# Antibody Fv designs against an SseB N-terminal domain protein

The target is an SseB protein N-terminal domain-containing protein from Streptosporangiaceae, possibly just one domain of it: MSDIPLFVPIRIGASFLSLRLFRTPSGTRTAVAFSSSARLAEVLGAEQPWTRISEPGLRGLLQDLGVVGVVVDPTVTPVQRVA

Starting Fv, numbered sequentially along each chain: VH: QVQLVQSGAEVKKPGSSVKVSCKASGYTYQAYFDHWVRQAPGQGLEWIGYILPFIGRTEYNQKFKDKATITADESTNTAYMELSSLRSEDTAVYYCARSFSFRDYWGQGTLVTVSS VL: DIQMTQSPSTLSASVGDRVTITCSASSSIYYLHWYQQKPGKAPKLLIYTVDNLRSGVPARFSGSGSGTEFTLTISSLQPDDFATYYCHQDGKLPITFGQGTKVEVK

In silico complex, binder last:
């Protein structure tokens, strides 16, 4: 069983969806993922939109976006920038 | 891996309606925009509207707001577009499309022909 | 509504040619994309957000521009590149497309 679901924050634009990305203090782009929607809401807020994605799905998406960093179940909000 | 399959071609008389379906398979995202785009014979692409089922949002090009109704059934991973009061000018190929972070997926298109 | 105007409407070219297609928006935009479409097929995304080449698209395709003026360039036209090209914006509603540029064999 390799399909463990992940929950990722998203940005909902006027007509498109995108993965919400964050910057580390060093300026590197990173994704953030959670093992549950409850943990996502605890860290990013109850009003943060999210979607469920498989680990292979997230890996493929990050490769297409050129993002190498991912943090799973962070306890504090990473430094954010507008994507 | 993600595939959008649309219902088959339709021939309709003026004044009638048609409902085109768009079923997704291999889809792994629970939030998505389902867009509808039409292309009249020999013409360019024209955006009709979208549905974002996750938050229950629909938006229409003003040109089509009294023509098209977009709905979704998340239990079957299927979106629908109904066109009402069909006229000959509505003859076109109708596409559904989904996207997430610049990964786009298009259905094969559904030809709707309106003739008397 | 943001009008998208492509130039030229039709372009005759030979294999190996450098092809340039322009797209003008009636007001400033950021989310400008380029699609390729062959007869009987759905559109295929080539370039997103002006200059980002989609994975699997040949490196001979490139995009440039900002504000209201954008360009799609094919550095050395190949037989597979004879198609119709559309610019497209999806940052503001309604979503709008250029009228298309047909690239055909000379």
């Amino acid at each position: 069983m390799s399909d463990i679901p992940l929950f990722v924050p998203i940005r909902i634009g006027a007509s498109f969806l995108s993965l919400r990305l964050f910057r580390t203090p060093s300026g590197t782009r990173t994704a953030v993922a959670f093992s549950s929607s409850a943990r996502l809401a605890e860290v990013l807020g109850a009003e943060q939109p999210w979607t469920r994605i498989s680990e292979p799905g997230l890996r493929g998406l990050l490769q297409d976006l050129g993002v190498v960093g991912v943090v799973v179940d962070p306890t504090v909000t990473p430094v954010q920038r507008v994507a | 891996q993600v595939q959008l399959v649309q219902s088959g071609a339709e021939v309709k008389k003026p004044g009638s309606s048609v409902k085109v379906s768009c079923k997704a398979s291999g889809y792994t995202y629970q939030a998505y925009f389902d867009h509808w785009v039409r292309q009249a014979p020999g013409q360019g692409l024209e955006w009709i509207g979208y549905i974002l089922p996750f938050i229950g949002r629909t938006e229409y090009n003003q040109k089509f707001k009294d023509k098209a109704t977009i709905t979704a059934d998340e239990s079957t991973n299927t979106a629908y577009m109904e066109l009402s009061s069909l006229r000959s000018e509505d003859t076109a190929v109708y596409y559904c499309a989904r996207s997430f972070s610049f990964r786009d997926y298009w259905g094969q298109g559904t030809l709707v022909t309106v003739s008397s | 509504d943001i009008q998208m105007t492509q130039s030229p409407s039709t372009l005759s070219a030979s294999v190996g040619d450098r092809v340039t297609i322009t797209c003008s928006a009636s007001s400033s935009i950021y989310y400008l994309h380029w699609y390729q479409q062959k007869p009987g097929k759905a559109p295929k995304l080539l370039i997103y957000t002006v200059d980002n080449l989609r994975s699997g698209v040949p490196a001979r395709f490139s995009g440039s521009g900002s504000g209201t003026e954008f360009t799609l360039t094919i550095s050395s036209l190949q037989p597979d590149d004879f198609a119709t090209y559309y610019c497209h914006q999806d940052g503001k509603l309604p979503i709008t497309f250029g009228q298309g540029t047909k690239v055909e064999v000379k």

Nothing here is measured: all structures and effects on binding are computed predictions.

## 1. Design H:F33→V

Is H:F33→V a gain, a loss or neutral for binding? (H: and L: mark the heavy and light chains; unprefixed residues are the target's.)

Prediction: A large gain, and this design becomes the baseline. In CDR-H1, phenylalanine touches I12, A14, S15, F16 and L17, whereas valine reaches only F16 and L17. H:Y29 gains a hydrogen bond to the G57 backbone and H:A31 packs against T51, although H:Q30 loses its bond to T51. The smaller side chain probably lets the loop settle better.

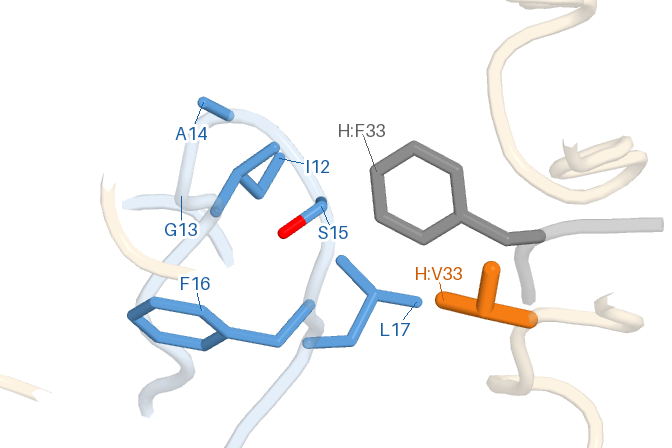
H:F33→V beside target I12 through L17, with the old side chain gray, the new one orange and the target blue. Here and below, any dashes link polar atoms that lie close in one sampled model; some don't hold up in repeat predictions, and the text doesn't count them.

## 2. Design H:S101→F

Does H:S101→F help or hurt?

Prediction: It hurts badly. This CDR-H3 serine hydrogen-bonds to the backbone of strand residues L17 and L19. Phenylalanine touches both but bonds to neither, and neighbouring H:F100 loses contact with I10, L17 and S18. The ring seems to disrupt a close fit against the strand.

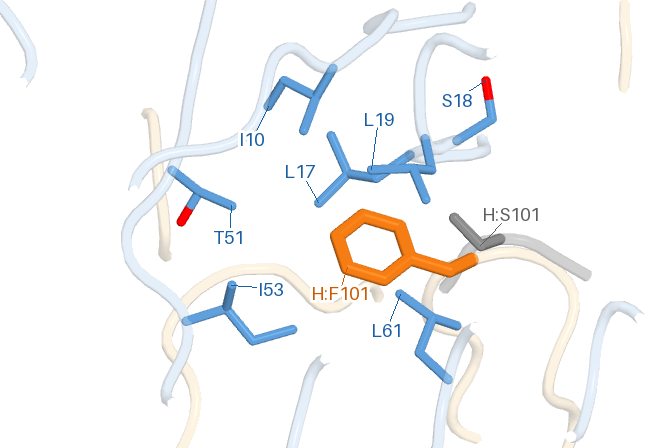
H:S101→F with target I10, L17, S18, L19 and L61.

## 3. Design H:V33→Y with H:R103→K

How do H:V33→Y and H:R103→K together affect binding?

Prediction: Very unfavourably. In the baseline, valine rests against F16 and L17, while the CDR-H3 arginine lies against L61 and forms a salt bridge with D64. The variant cannot be placed reliably, so contacts cannot show which replacement is responsible.

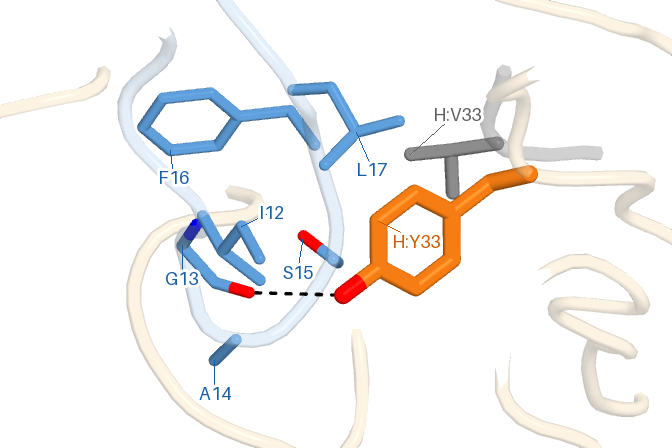
H:V33→Y with target I12 through L17.

## 4. Design H:F102→Y

Does H:F102→Y count as a gain, a loss or neutral?

Prediction: Neutral, and the baseline stays. This CDR-H3 phenylalanine only grazes F16 and S18, and tyrosine grazes F16 alone. The added hydroxyl apparently has little to engage or disturb.

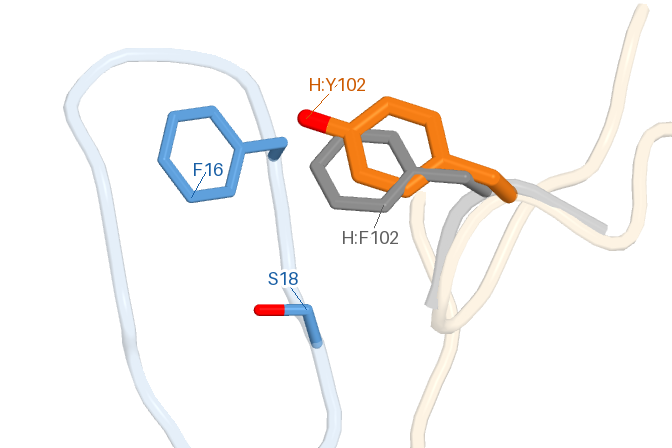
H:F102→Y with target F16 and S18.

## 5. Design L:L93→Y

Is binding helped or hurt by L:L93→Y?

Prediction: Hurt. Both side chains merely brush A14 and S15 from CDR-L3. Elsewhere, contact with L17 passes from H:V33 to H:A31. These small shifts do not clearly explain the loss.

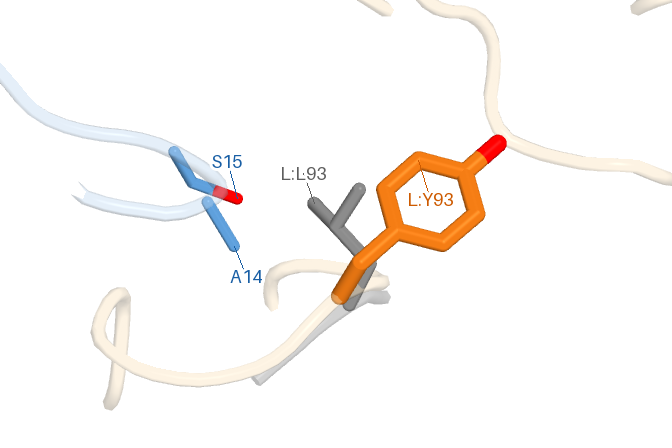
L:L93→Y with target A14 and S15.

## 6. Design H:F102→L with H:R103→E

What is the effect of H:F102→L plus H:R103→E?

Prediction: Binding suffers greatly. Leucine picks up contact with D64, but glutamate keeps neither arginine's salt bridge to D64 nor its packing against L61. L:Y48 also lets go of L65, and L:S55 of D64. Placing a negative charge near acidic D64 is a plausible cause, though neither replacement is tested alone.

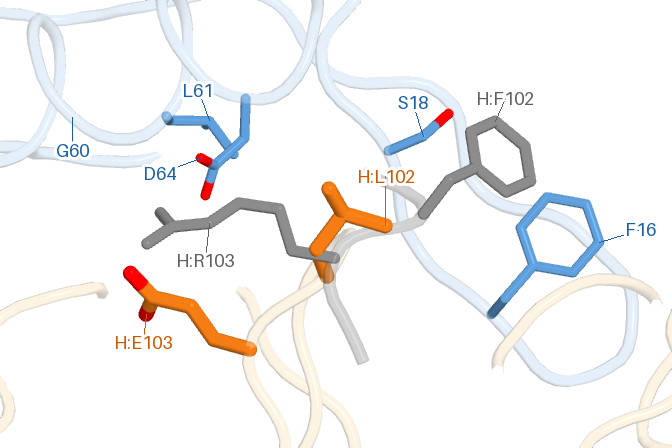
H:F102→L and H:R103→E with target F16, S18, L61 and D64.

## 7. Design H:R57→T

Gain, loss or neutral: which describes H:R57→T?

Prediction: Neutral, so the baseline keeps arginine. That CDR-H2 side chain donates a hydrogen bond to the G13 backbone, while threonine makes no lasting target contact. The bond appears dispensable.

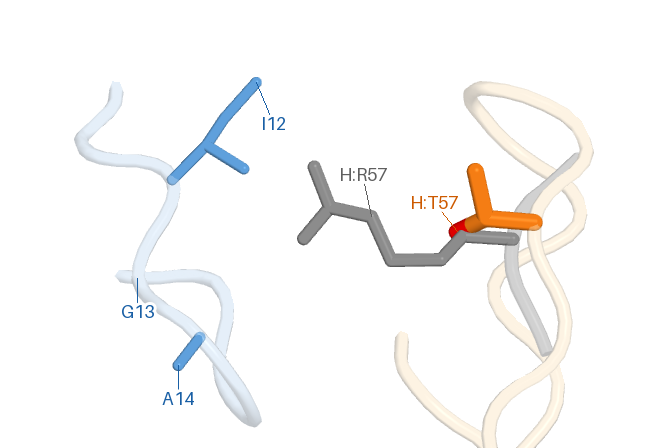
H:R57→T with target I12, G13 and A14.

## 8. Design H:S101→K

Does H:S101→K help binding or hurt it?

Prediction: It hurts severely. Serine bonds to the L17 and L19 backbone and sits against S18, L61 and L65. The lysine variant has no dependable modelled arrangement, so its contacts are unknown. A long, charged side chain may be hard to fit into this largely nonpolar space.

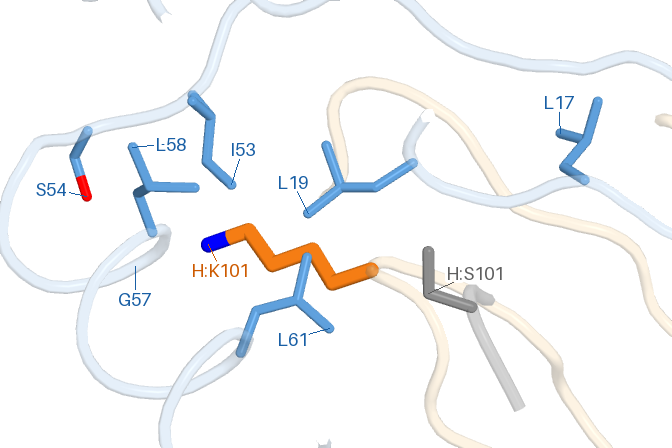
H:S101→K laid onto the baseline's pose, with target L17, L19, I53 and L61.

## 9. Design L:Y31→Q

How does binding respond to L:Y31→Q?

Prediction: It is essentially unaltered, and the baseline stands. Tyrosine and glutamine both lean on F16 from CDR-L1, suggesting that this contact does not require an aromatic ring.

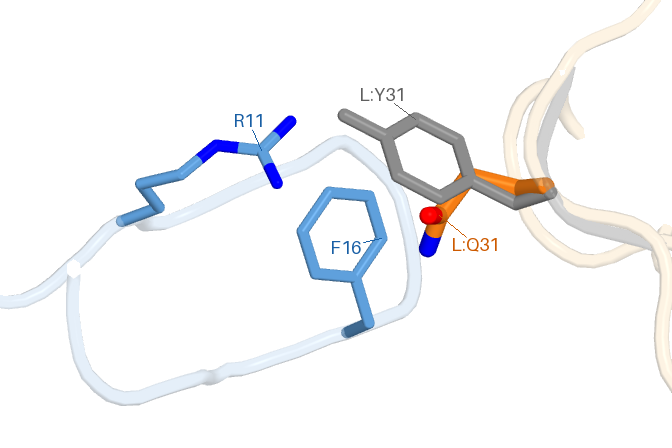
L:Y31→Q with target R11 and F16.

## 10. Design H:S101→Y with L:D90→N

Is H:S101→Y with L:D90→N a gain, a loss or neutral?

Prediction: A large loss. Tyrosine preserves the backbone pairing with L17 and reaches I10, but gives up the L19 hydrogen bond and the L65 contact. In CDR-L3, asparagine bonds to S15 through its backbone, as aspartate does. Designs 2 and 8 make bulk at H:101 the likelier cause, though asparagine may contribute.

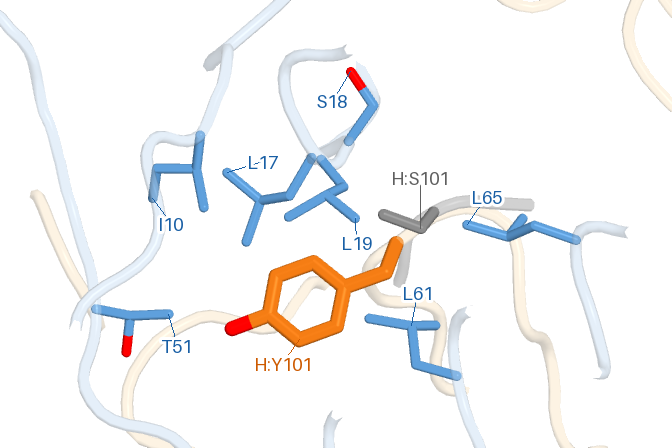
H:S101→Y with target I10, L17, L19, L61 and L65.

## 11. Design H:Y29→S with H:R57→F

Do H:Y29→S and H:R57→F together help or hurt?

Prediction: They hurt greatly. The CDR-H1 tyrosine covers I53 and G57 and bonds to the G57 backbone, while arginine bonds to G13. Neither new residue holds a target contact, and H:I55 loses I12. Since design 7 tolerates losing the G13 bond, the missing tyrosine may matter more, but phenylalanine could carry its own cost.

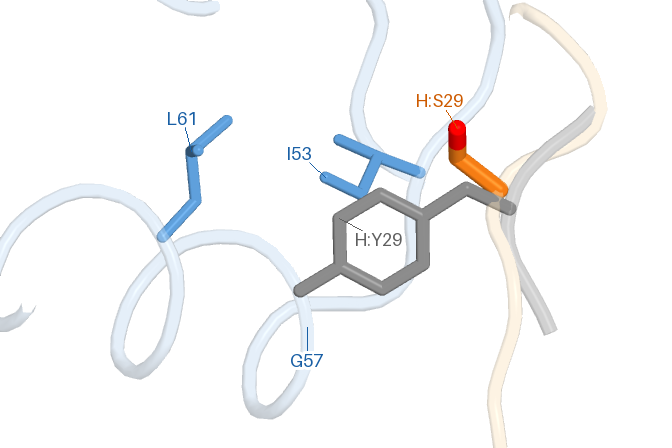
H:Y29→S with target I53, G57 and L61.

## 12. Design H:L52→I with L:G91→E

What do H:L52→I and L:G91→E do to binding?

Prediction: Binding improves, and both enter the baseline. Isoleucine keeps leucine's CDR-H2 contact with L17. In CDR-L3, glycine skims A14, S15 and F16, and glutamate only the first two. H:S101 loses contact with L61, L:S55 with D64, and L:Y48 drops its bond to L65. The contacts do not explain the improvement, and neither replacement can be credited alone.

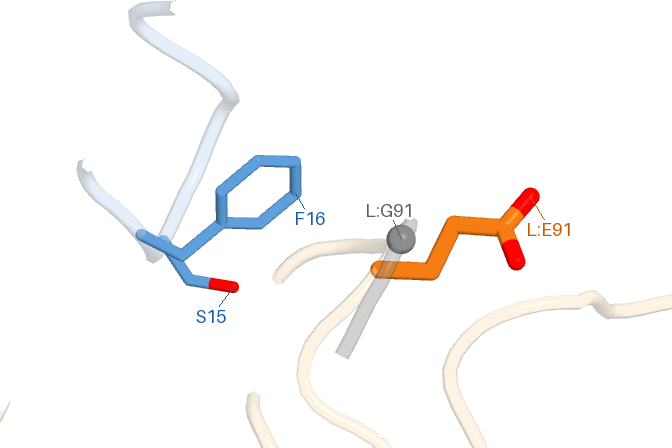
L:G91→E with target S15 and F16.

## 13. Design H:A31→S with L:Y31→D

Do H:A31→S and L:Y31→D amount to a gain, a loss or no change?

Prediction: A loss. In CDR-H1, serine touches T51 as alanine does. In this baseline L:Y31 hydrogen-bonds to R11 and packs against F16, whereas aspartate loses the bond and scarcely reaches the ring. H:F102 also loses F16, though H:S101 regains L61. Poorer coverage of F16 may be responsible, but the two effects are not separated.

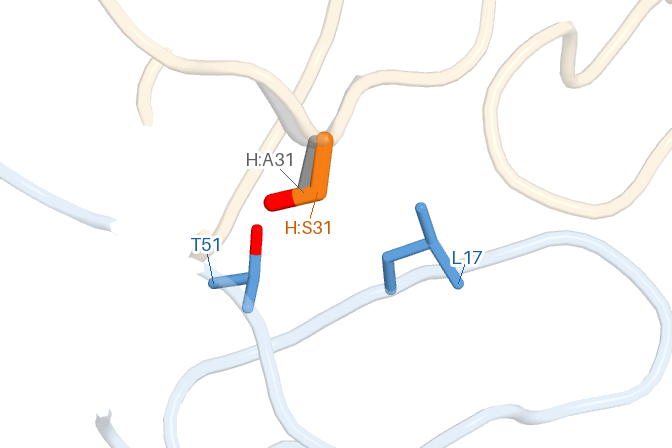
H:A31→S with target L17 and T51.

## 14. Design L:R54→M

Does L:R54→M help or hurt?

Prediction: It helps, and joins the baseline. The CDR-L2 arginine has no stable target contact, while methionine lies against D64. H:F54 gains contact with L17, H:F100 with L19 and H:S101 with L61, although H:V33 loses L17 and L:L93 loses A14. A flexible, uncharged side chain may seat the Fv better against the helix.

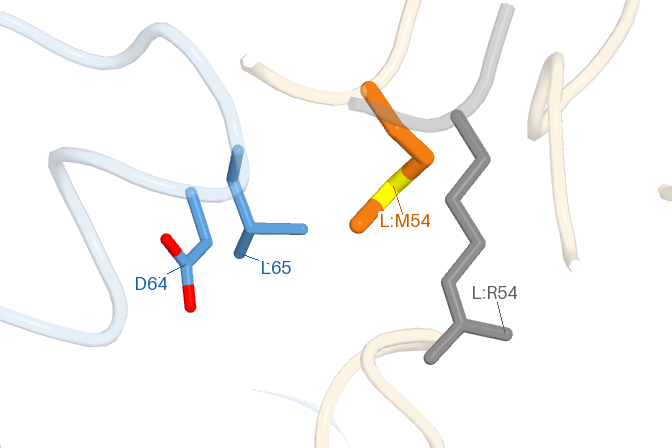
L:R54→M with target D64 and L65.

## 15. Design H:A31→L with L:D90→E

How is binding affected by H:A31→L and L:D90→E?

Prediction: It suffers greatly. Leucine adds L17 to alanine's T51 contact. Glutamate replaces aspartate's backbone bond to S15 with a side-chain bond and touches F16. H:V33 regains L17 and L:M54 reaches L65, but H:F54 loses L17 and T51, and H:I55 loses I12. One or both larger residues may push CDR-H2 out of place.

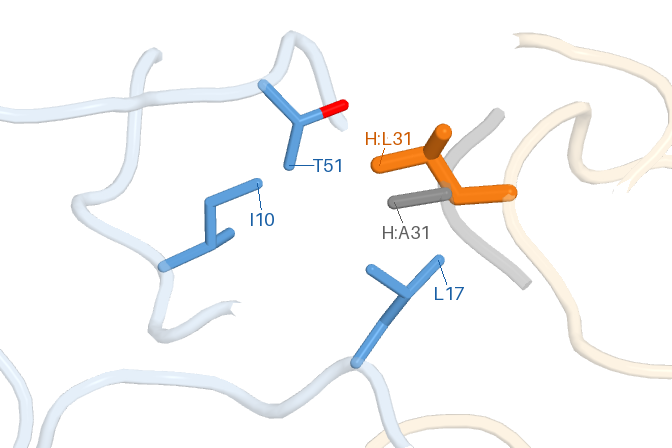
H:A31→L with target I10, L17 and T51.

## What does this target want from a binder?

Design 14 is the overall best, with a confidently modelled interface and far better predicted binding than the start. It carries H:F33→V, H:L52→I, L:G91→E and L:R54→M.

Final sequence: VH: QVQLVQSGAEVKKPGSSVKVSCKASGYTYQAYVDHWVRQAPGQGLEWIGYIIPFIGRTEYNQKFKDKATITADESTNTAYMELSSLRSEDTAVYYCARSFSFRDYWGQGTLVTVSS VL: DIQMTQSPSTLSASVGDRVTITCSASSSIYYLHWYQQKPGKAPKLLIYTVDNLMSGVPARFSGSGSGTEFTLTISSLQPDDFATYYCHQDEKLPITFGQGTKVEVK

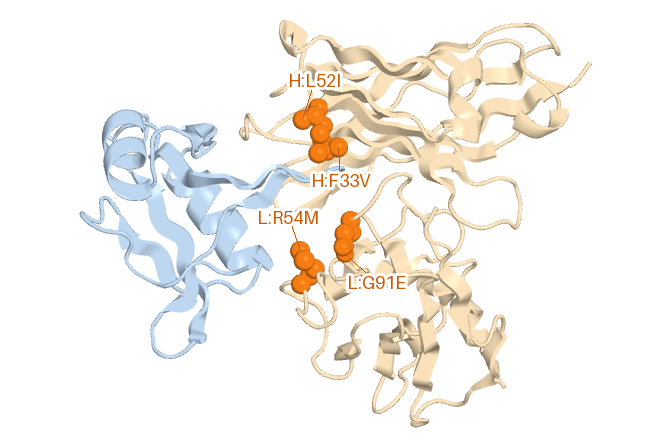
The final complex, with the target pale blue, the Fv pale orange and the side chains that differ from the start as orange spheres.

The predictions favour a binder that grips the strands and loop from I10 to L19 together with the helix around L61 and D64. CDR-H3 spans both, with aromatic H:F100 against nonpolar residues, small H:S101 bonding to the strand backbone, and positive H:R103 paired with D64.

Around that core, they favour valine over phenylalanine at H:33 and methionine over arginine at L:54. Paired replacements suggest, less firmly, keeping tyrosine at H:29, alanine at H:31 and aspartate at L:90, and taking H:I52 and L:E91 together. Threonine at H:57, tyrosine at H:102 and glutamine at L:31 are tolerated where tried.

The clearest things to avoid are bulky side chains at H:101 and, less severely, tyrosine at L:93. Acidic residues at H:103 or L:31 also appear in designs predicted to bind worse.